Engineer: A loop histidine, touched by two consecutive phenylalanines of the starting nanobody, marks this site on a Streptomyces protein containing an Activator of Hsp90 ATPase homologue 1/2-like C-terminal domain.

The target is: MAEQIPPGTSTSHGDTHTVRFVVPLAHPEERVWLALTTPGGLRGWLAEAEVLQARLGGAVTLRWLNTKPATVVSGTVTAWDVERIVEYTVEVHGRMRFHIEPGGPPGSTVLRFTNEFRGTDDLRLDCLAGWHDHFTYLADFLDGRAADWAAWSRERWQDLRDRYEARDFGAT

The starting nanobody is: EVQLVESGGGLVQPGRSLTLSCAASGFTSSIATMGWYRQAPGKQRELVAAISLREPDYADSVKGRFTISRDNAKNSIYLQMNSLRPEDTALYYCAARQGFFSLDYWGQGTQVTVSS

Analyst: Every structure here is predicted, and each verdict on binding is computed from those models, not measured. Numbering runs sequentially along each chain, without an antibody scheme.

Engineer: Take T33Q/Q98L. In the binder, CDR1's Thr33 grazes target Pro69, Ala70 and Thr71, while CDR3's Gln98 hydrogen-bonds to target Thr120 and rests against Leu123. What happens?

Analyst: The pair is predicted to be damaging, and no reliable binding arrangement emerges. Leucine cannot make Gln98's hydrogen bond, and glutamine may crowd the target loop, but either substitution could be responsible.

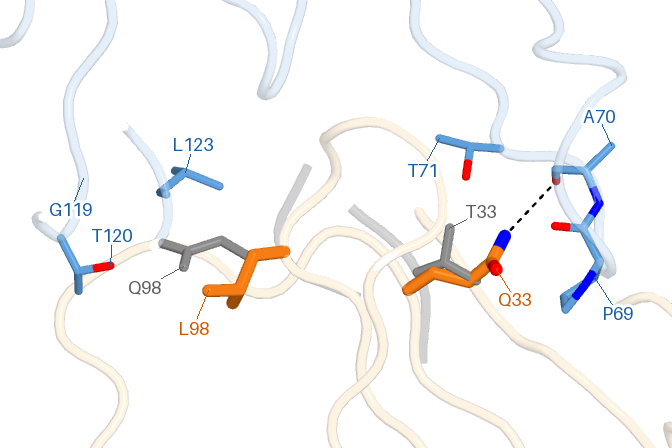
T33Q/Q98L near target Pro69, Thr120 and Leu123, with old side chains gray, new ones orange and target residues blue. Here and below, any dashes link polar atoms that lie close in one sampled model; some don't hold up in repeat predictions, and the text doesn't count them.

Engineer: What about F101Y? Binder Phe101 sits among target His93, Asp126, Cys127, Gly130, Trp131 and His134, its backbone hydrogen-bonded to Trp157.

Analyst: That is predicted to be damaging, leaving the binder's placement uncertain. This largely helical pocket may lack room for the added hydroxyl.

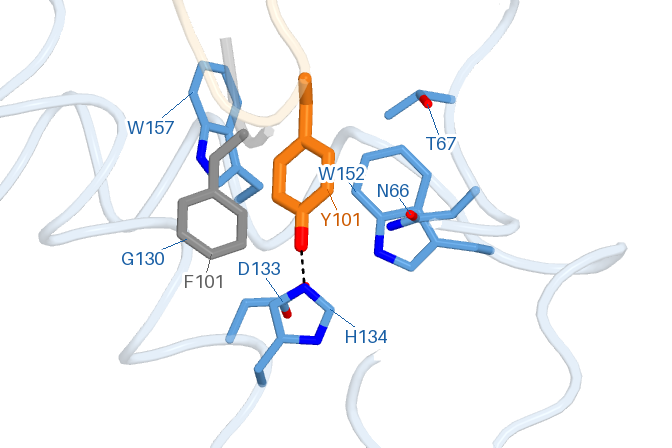
F101Y with target Gly130, His134 and Trp157.

Engineer: A50L/R54K changes CDR2. Binder Ala50 touches target Pro69, and binder Arg54 forms a salt bridge with target Glu50, lying against Val72 and near the like-charged Arg63.

Analyst: The prediction is that this mutant is damaging, with no dependable complex. Lysine keeps the charge, so leucine's bulk or the loss of arginine's particular geometry might be the cause.

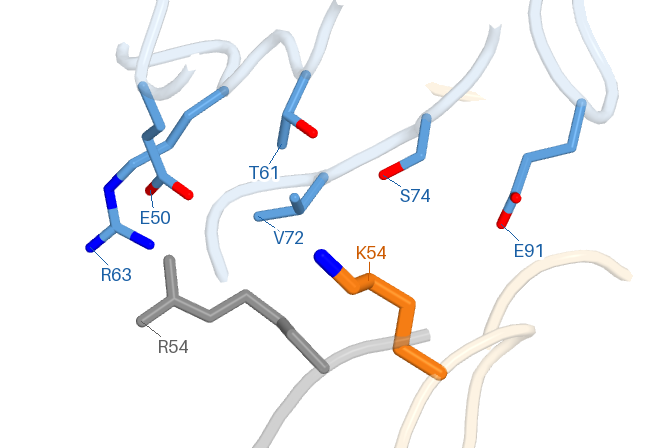
R54K with target Glu50, Arg63 and Val72.

Engineer: And S102H/Y105H? Binder Ser102 and Tyr105 hydrogen-bond to target Asp126 and Asp122, respectively.

Analyst: Together they are predicted to be damaging, so the starting design stays. The docking is unresolved, though histidines plausibly have the wrong reach for one or both aspartates.

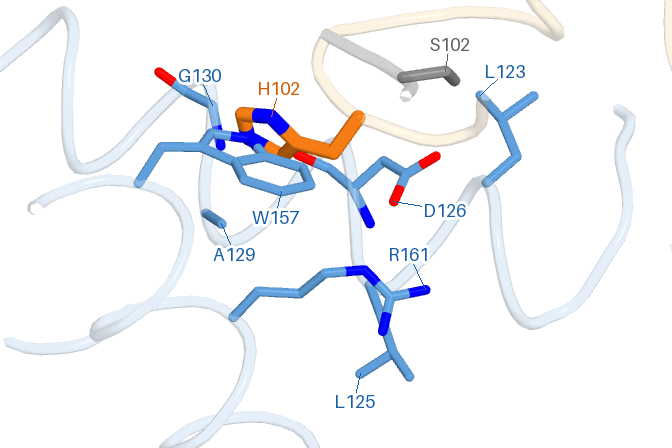
S102H laid onto the earlier design's pose, near target Asp126 and Trp157.

Engineer: How does S52N fare? Binder Ser52, in CDR2, only brushes target Val72.

Analyst: It is predicted to be advantageous and becomes the best design so far. Asn52 hydrogen-bonds to the backbone of target Ala70, probably because its amide reaches farther than a hydroxyl. Elsewhere, binder Glu55 gains a salt bridge with target Arg63, while binder Arg97 loses hydrogen bonds to target Thr67, Pro69 and Thr71.

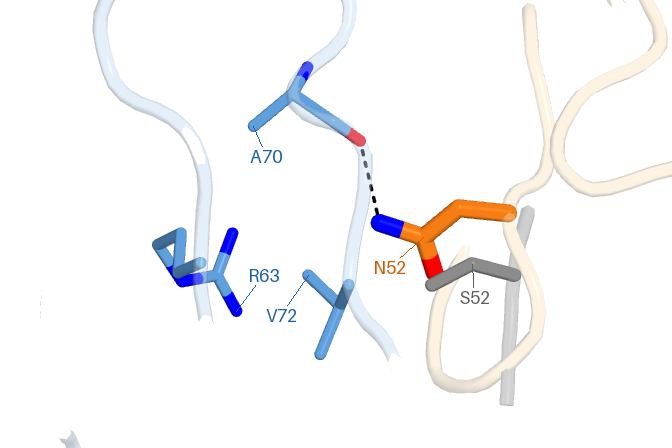
S52N with target Arg63, Ala70 and Val72.

Engineer: Next door is L53Y. Binder Leu53 leans on target Glu91.

Analyst: Tyrosine there is predicted to be severely damaging. It keeps Glu91 and adds target Val92, but the bridge to target Arg63 goes, as does binder Gly99's backbone hydrogen bond to target Thr71. Accommodating the ring may displace neighboring loops.

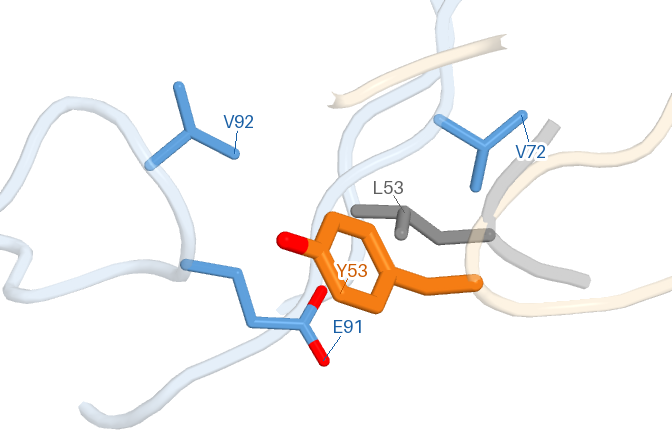
L53Y with target Val72, Glu91 and Val92.

Engineer: Consider Q98T/Y105W. Binder Gln98 still hydrogen-bonds to target Thr120 and touches Leu123, and binder Tyr105 bonds to target Asp122.

Analyst: This mutant is predicted to be severely damaging and finds no convincing fit. Threonine is shorter than glutamine and tryptophan lacks tyrosine's hydroxyl, so either polar contact could be lost.

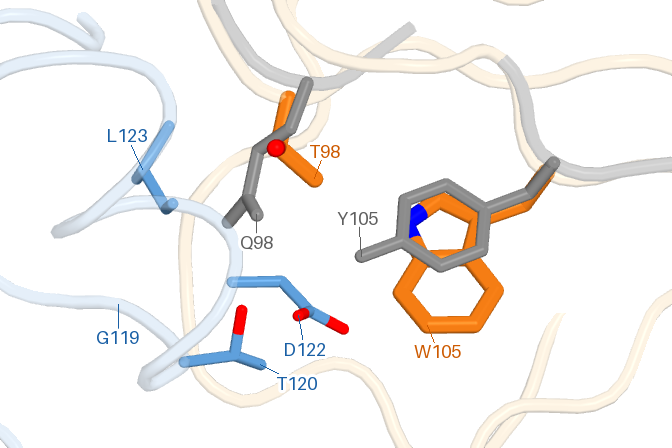
Q98T/Y105W with target Thr120, Asp122 and Leu123.

Engineer: What of T33A/F100L? Binder Thr33 now rests on target Pro69. In CDR3, Phe100 contacts target Trp64, Thr71, His93, Gly130, Trp131 and His134, with a backbone hydrogen bond to His93.

Analyst: The combination is predicted to be advantageous, and both substitutions carry forward. Ala33 only skims Pro69, while Leu100 nestles against target Trp64, Thr71, Val73 and His93. Binder framework Tyr37 gains a hydrogen bond to the backbone of target Lys68. Smaller side chains may let the binder settle better against that loop, though neither can be credited alone.

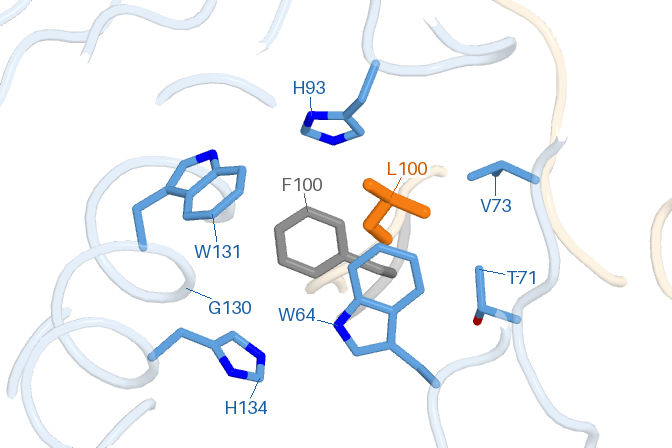
F100L with target Trp64, Val73 and His93.

Engineer: R97H/L103R alters CDR3. Binder Arg97 again hydrogen-bonds to target Thr67 and Thr71 and the backbones of Lys68 and Pro69. Binder Leu103 lies against target Arg154 and Trp157.

Analyst: This is predicted to be strongly advantageous, making it the best design so far. His97 touches Thr67 and bonds to Thr71, and Arg103 lies along Arg154. Binder Ala33 and Tyr37 gain packing against target Pro69, although several hydrogen bonds disappear, including binder Asn52's. A snugger fit on the loop may outweigh them, but the contacts don't fully explain so large a gain.

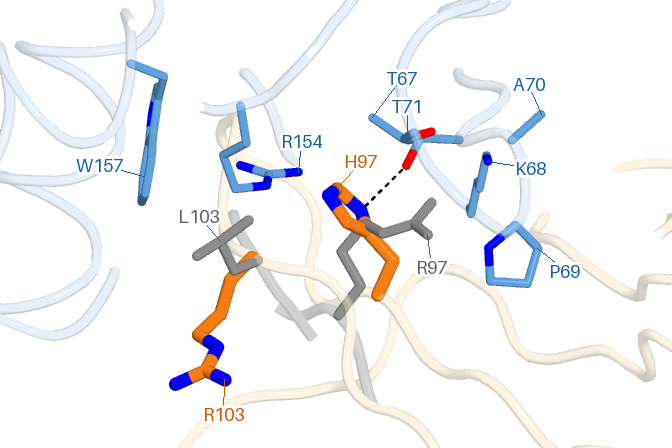
R97H/L103R with target Thr67, Thr71, Arg154 and Trp157.

Engineer: And L53I/R103W, where binder Leu53 meets target Glu91 and binder Arg103 meets target Arg154?

Analyst: Those are predicted to be severely damaging, with no trustworthy placement. Isoleucine's branching near the backbone or tryptophan's bulk could be at fault.

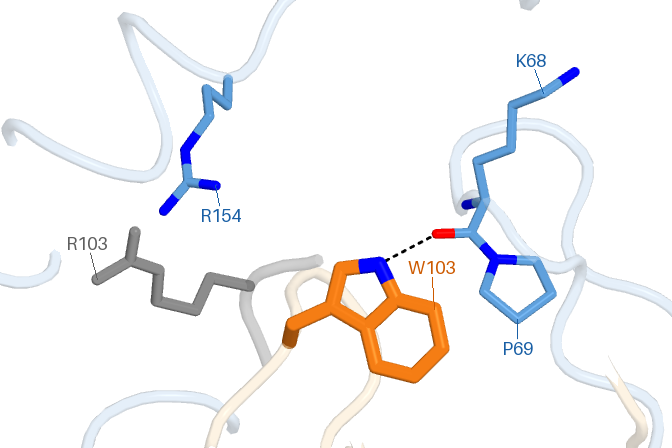
R103W with target Lys68, Pro69 and Arg154.

Engineer: R54V/E55T/P56T rewrites part of CDR2. Binder Arg54 now touches target Val72 and hydrogen-bonds to Ser74, while binder Glu55 and Pro56 have no lasting contacts.

Analyst: The set is predicted to be advantageous and is kept. Val54 sits against target Val72 and Val73, Thr55 grazes target Arg63, and Thr56 stays clear. A compact hydrophobic side chain plausibly suits those strand valines, though replacing proline may also relax the loop.

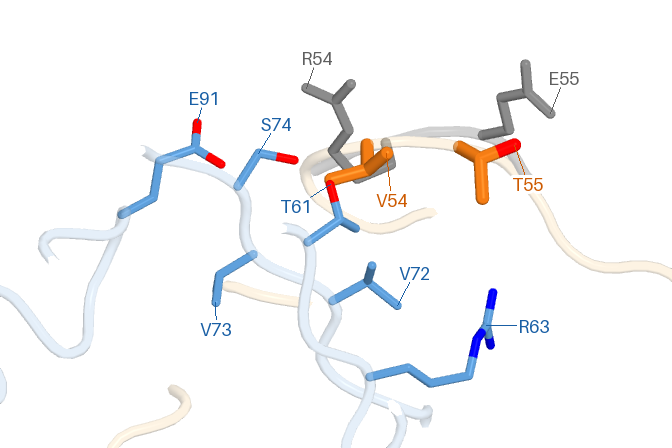
R54V/E55T with target Arg63, Val72 and Val73.

Engineer: What does N52D do? Binder Asn52 currently rests against target Val72.

Analyst: Despite the similar shape, it is predicted to be severely damaging, and the complex becomes uncertain. Aspartate probably puts a poorly compensated charge beside valine, and unlike serine or asparagine its side chain cannot donate a hydrogen bond.

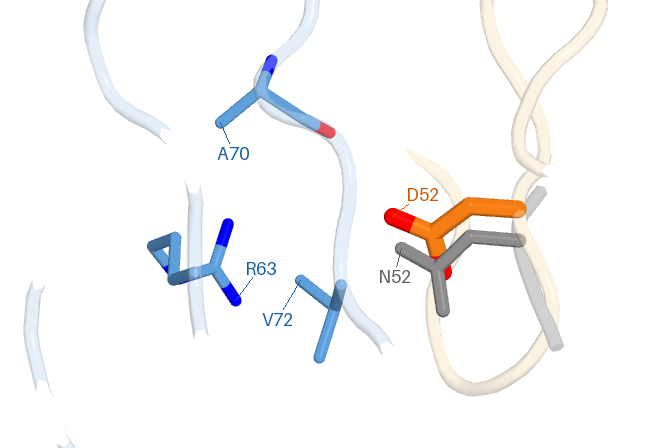
N52D with target Arg63, Ala70 and Val72.

Engineer: Then S29T/D57L? In the binder, CDR1's Ser29 lightly touches target Gly119, Thr120 and Leu123, and CDR2's Asp57 forms a salt bridge with target Arg63.

Analyst: That mutant is predicted to be damaging. Thr29 contacts Gly119 and Leu123 more fully, but Leu57 hardly reaches Arg63. Losing the charge pair likely costs more than the packing returns.

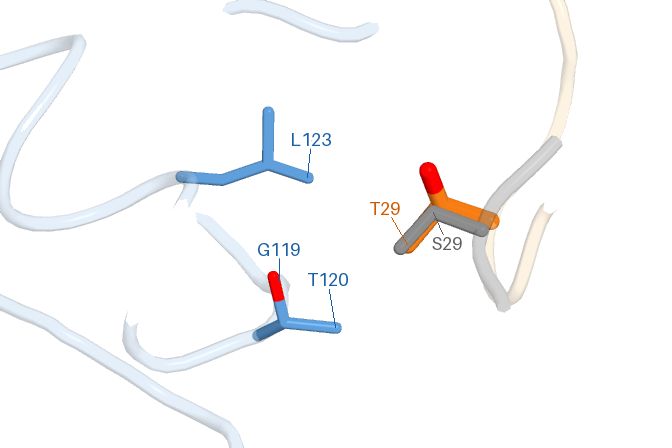
S29T with target Gly119, Thr120 and Leu123.

Engineer: How about R103M? Binder Arg103 now lies near another positive charge, target Arg161.

Analyst: Methionine is predicted to be tolerated, with essentially no change, so arginine stays. Met103 contacts target Trp157 and removes the like-charge pairing. This suggests that the position doesn't need a charge, and that any repulsion is mild.

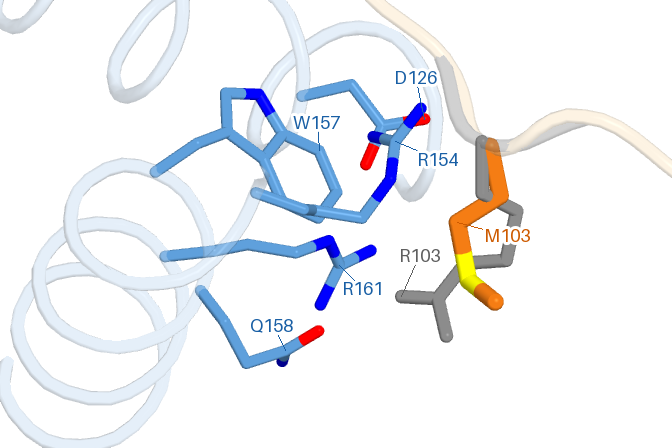
R103M with target Arg154, Trp157 and Arg161.

Engineer: And F101H? Binder Phe101 is surrounded by target Leu46, Trp64, His93, Cys127, Gly130, Trp131 and His134, with its backbone bonded to Trp157.

Analyst: It is predicted to be tolerated, about level with phenylalanine, which is retained. His101 loses Leu46, keeps the other contacts and adds hydrogen bonds to target His93 and Trp131. Given tyrosine's result, the pocket seems more sensitive to ring length than to polarity.

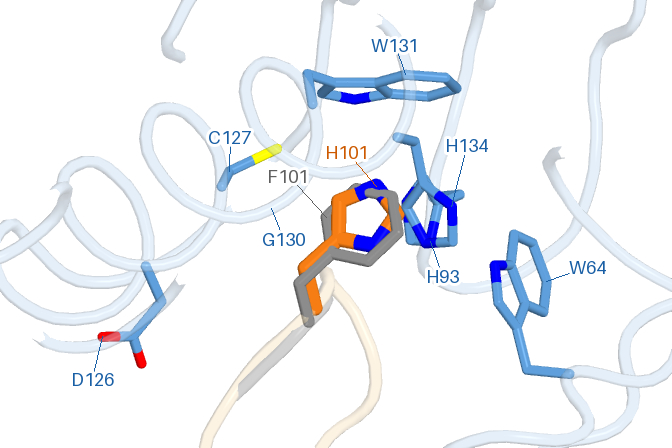
F101H with target His93, Trp131 and His134.

Engineer: Which design comes out best overall?

Analyst: The one carrying T33A/S52N/R54V/E55T/P56T/R97H/F100L/L103R. That combination is predicted to be strongly advantageous over the start, with a confidently modelled interface.

Its sequence is: EVQLVESGGGLVQPGRSLTLSCAASGFTSSIAAMGWYRQAPGKQRELVAAINLVTTDYADSVKGRFTISRDNAKNSIYLQMNSLRPEDTALYYCAAHQGLFSRDYWGQGTQVTVSS

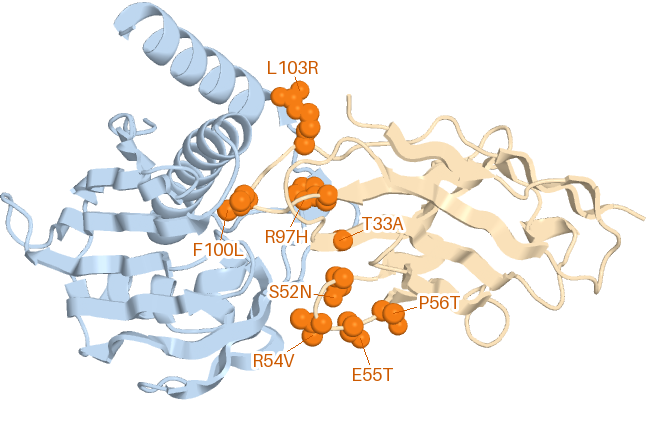
The final complex, with the target pale blue, the binder pale orange and side chains that differ from the start as orange spheres.

Engineer: What does this target want from a binder?

Analyst: The predictions favor a compact ring, phenylalanine or histidine, at binder position 101, filling the pocket around target His93 and Trp131, with binder Leu100 alongside. They favor close packing on the target loop from Thr67 to Thr71, supplied by binder Ala33, Tyr37 and His97. In CDR2, neutral Asn52 and Val54 cover target Val72, and Leu53 meets target Glu91. Binder Asp57 and Asp104 pair with target Arg63 and Arg154, respectively, while binder position 103 accepts arginine or methionine.

The clearest things the predictions disfavor in the binder are aspartate at 52 and tyrosine at 53 or 101. Replacing Asp57, Gln98, Ser102 or Tyr105 also looks risky, but that evidence, like the support for Ala33, Val54, His97 and Leu100, comes only from combined substitutions.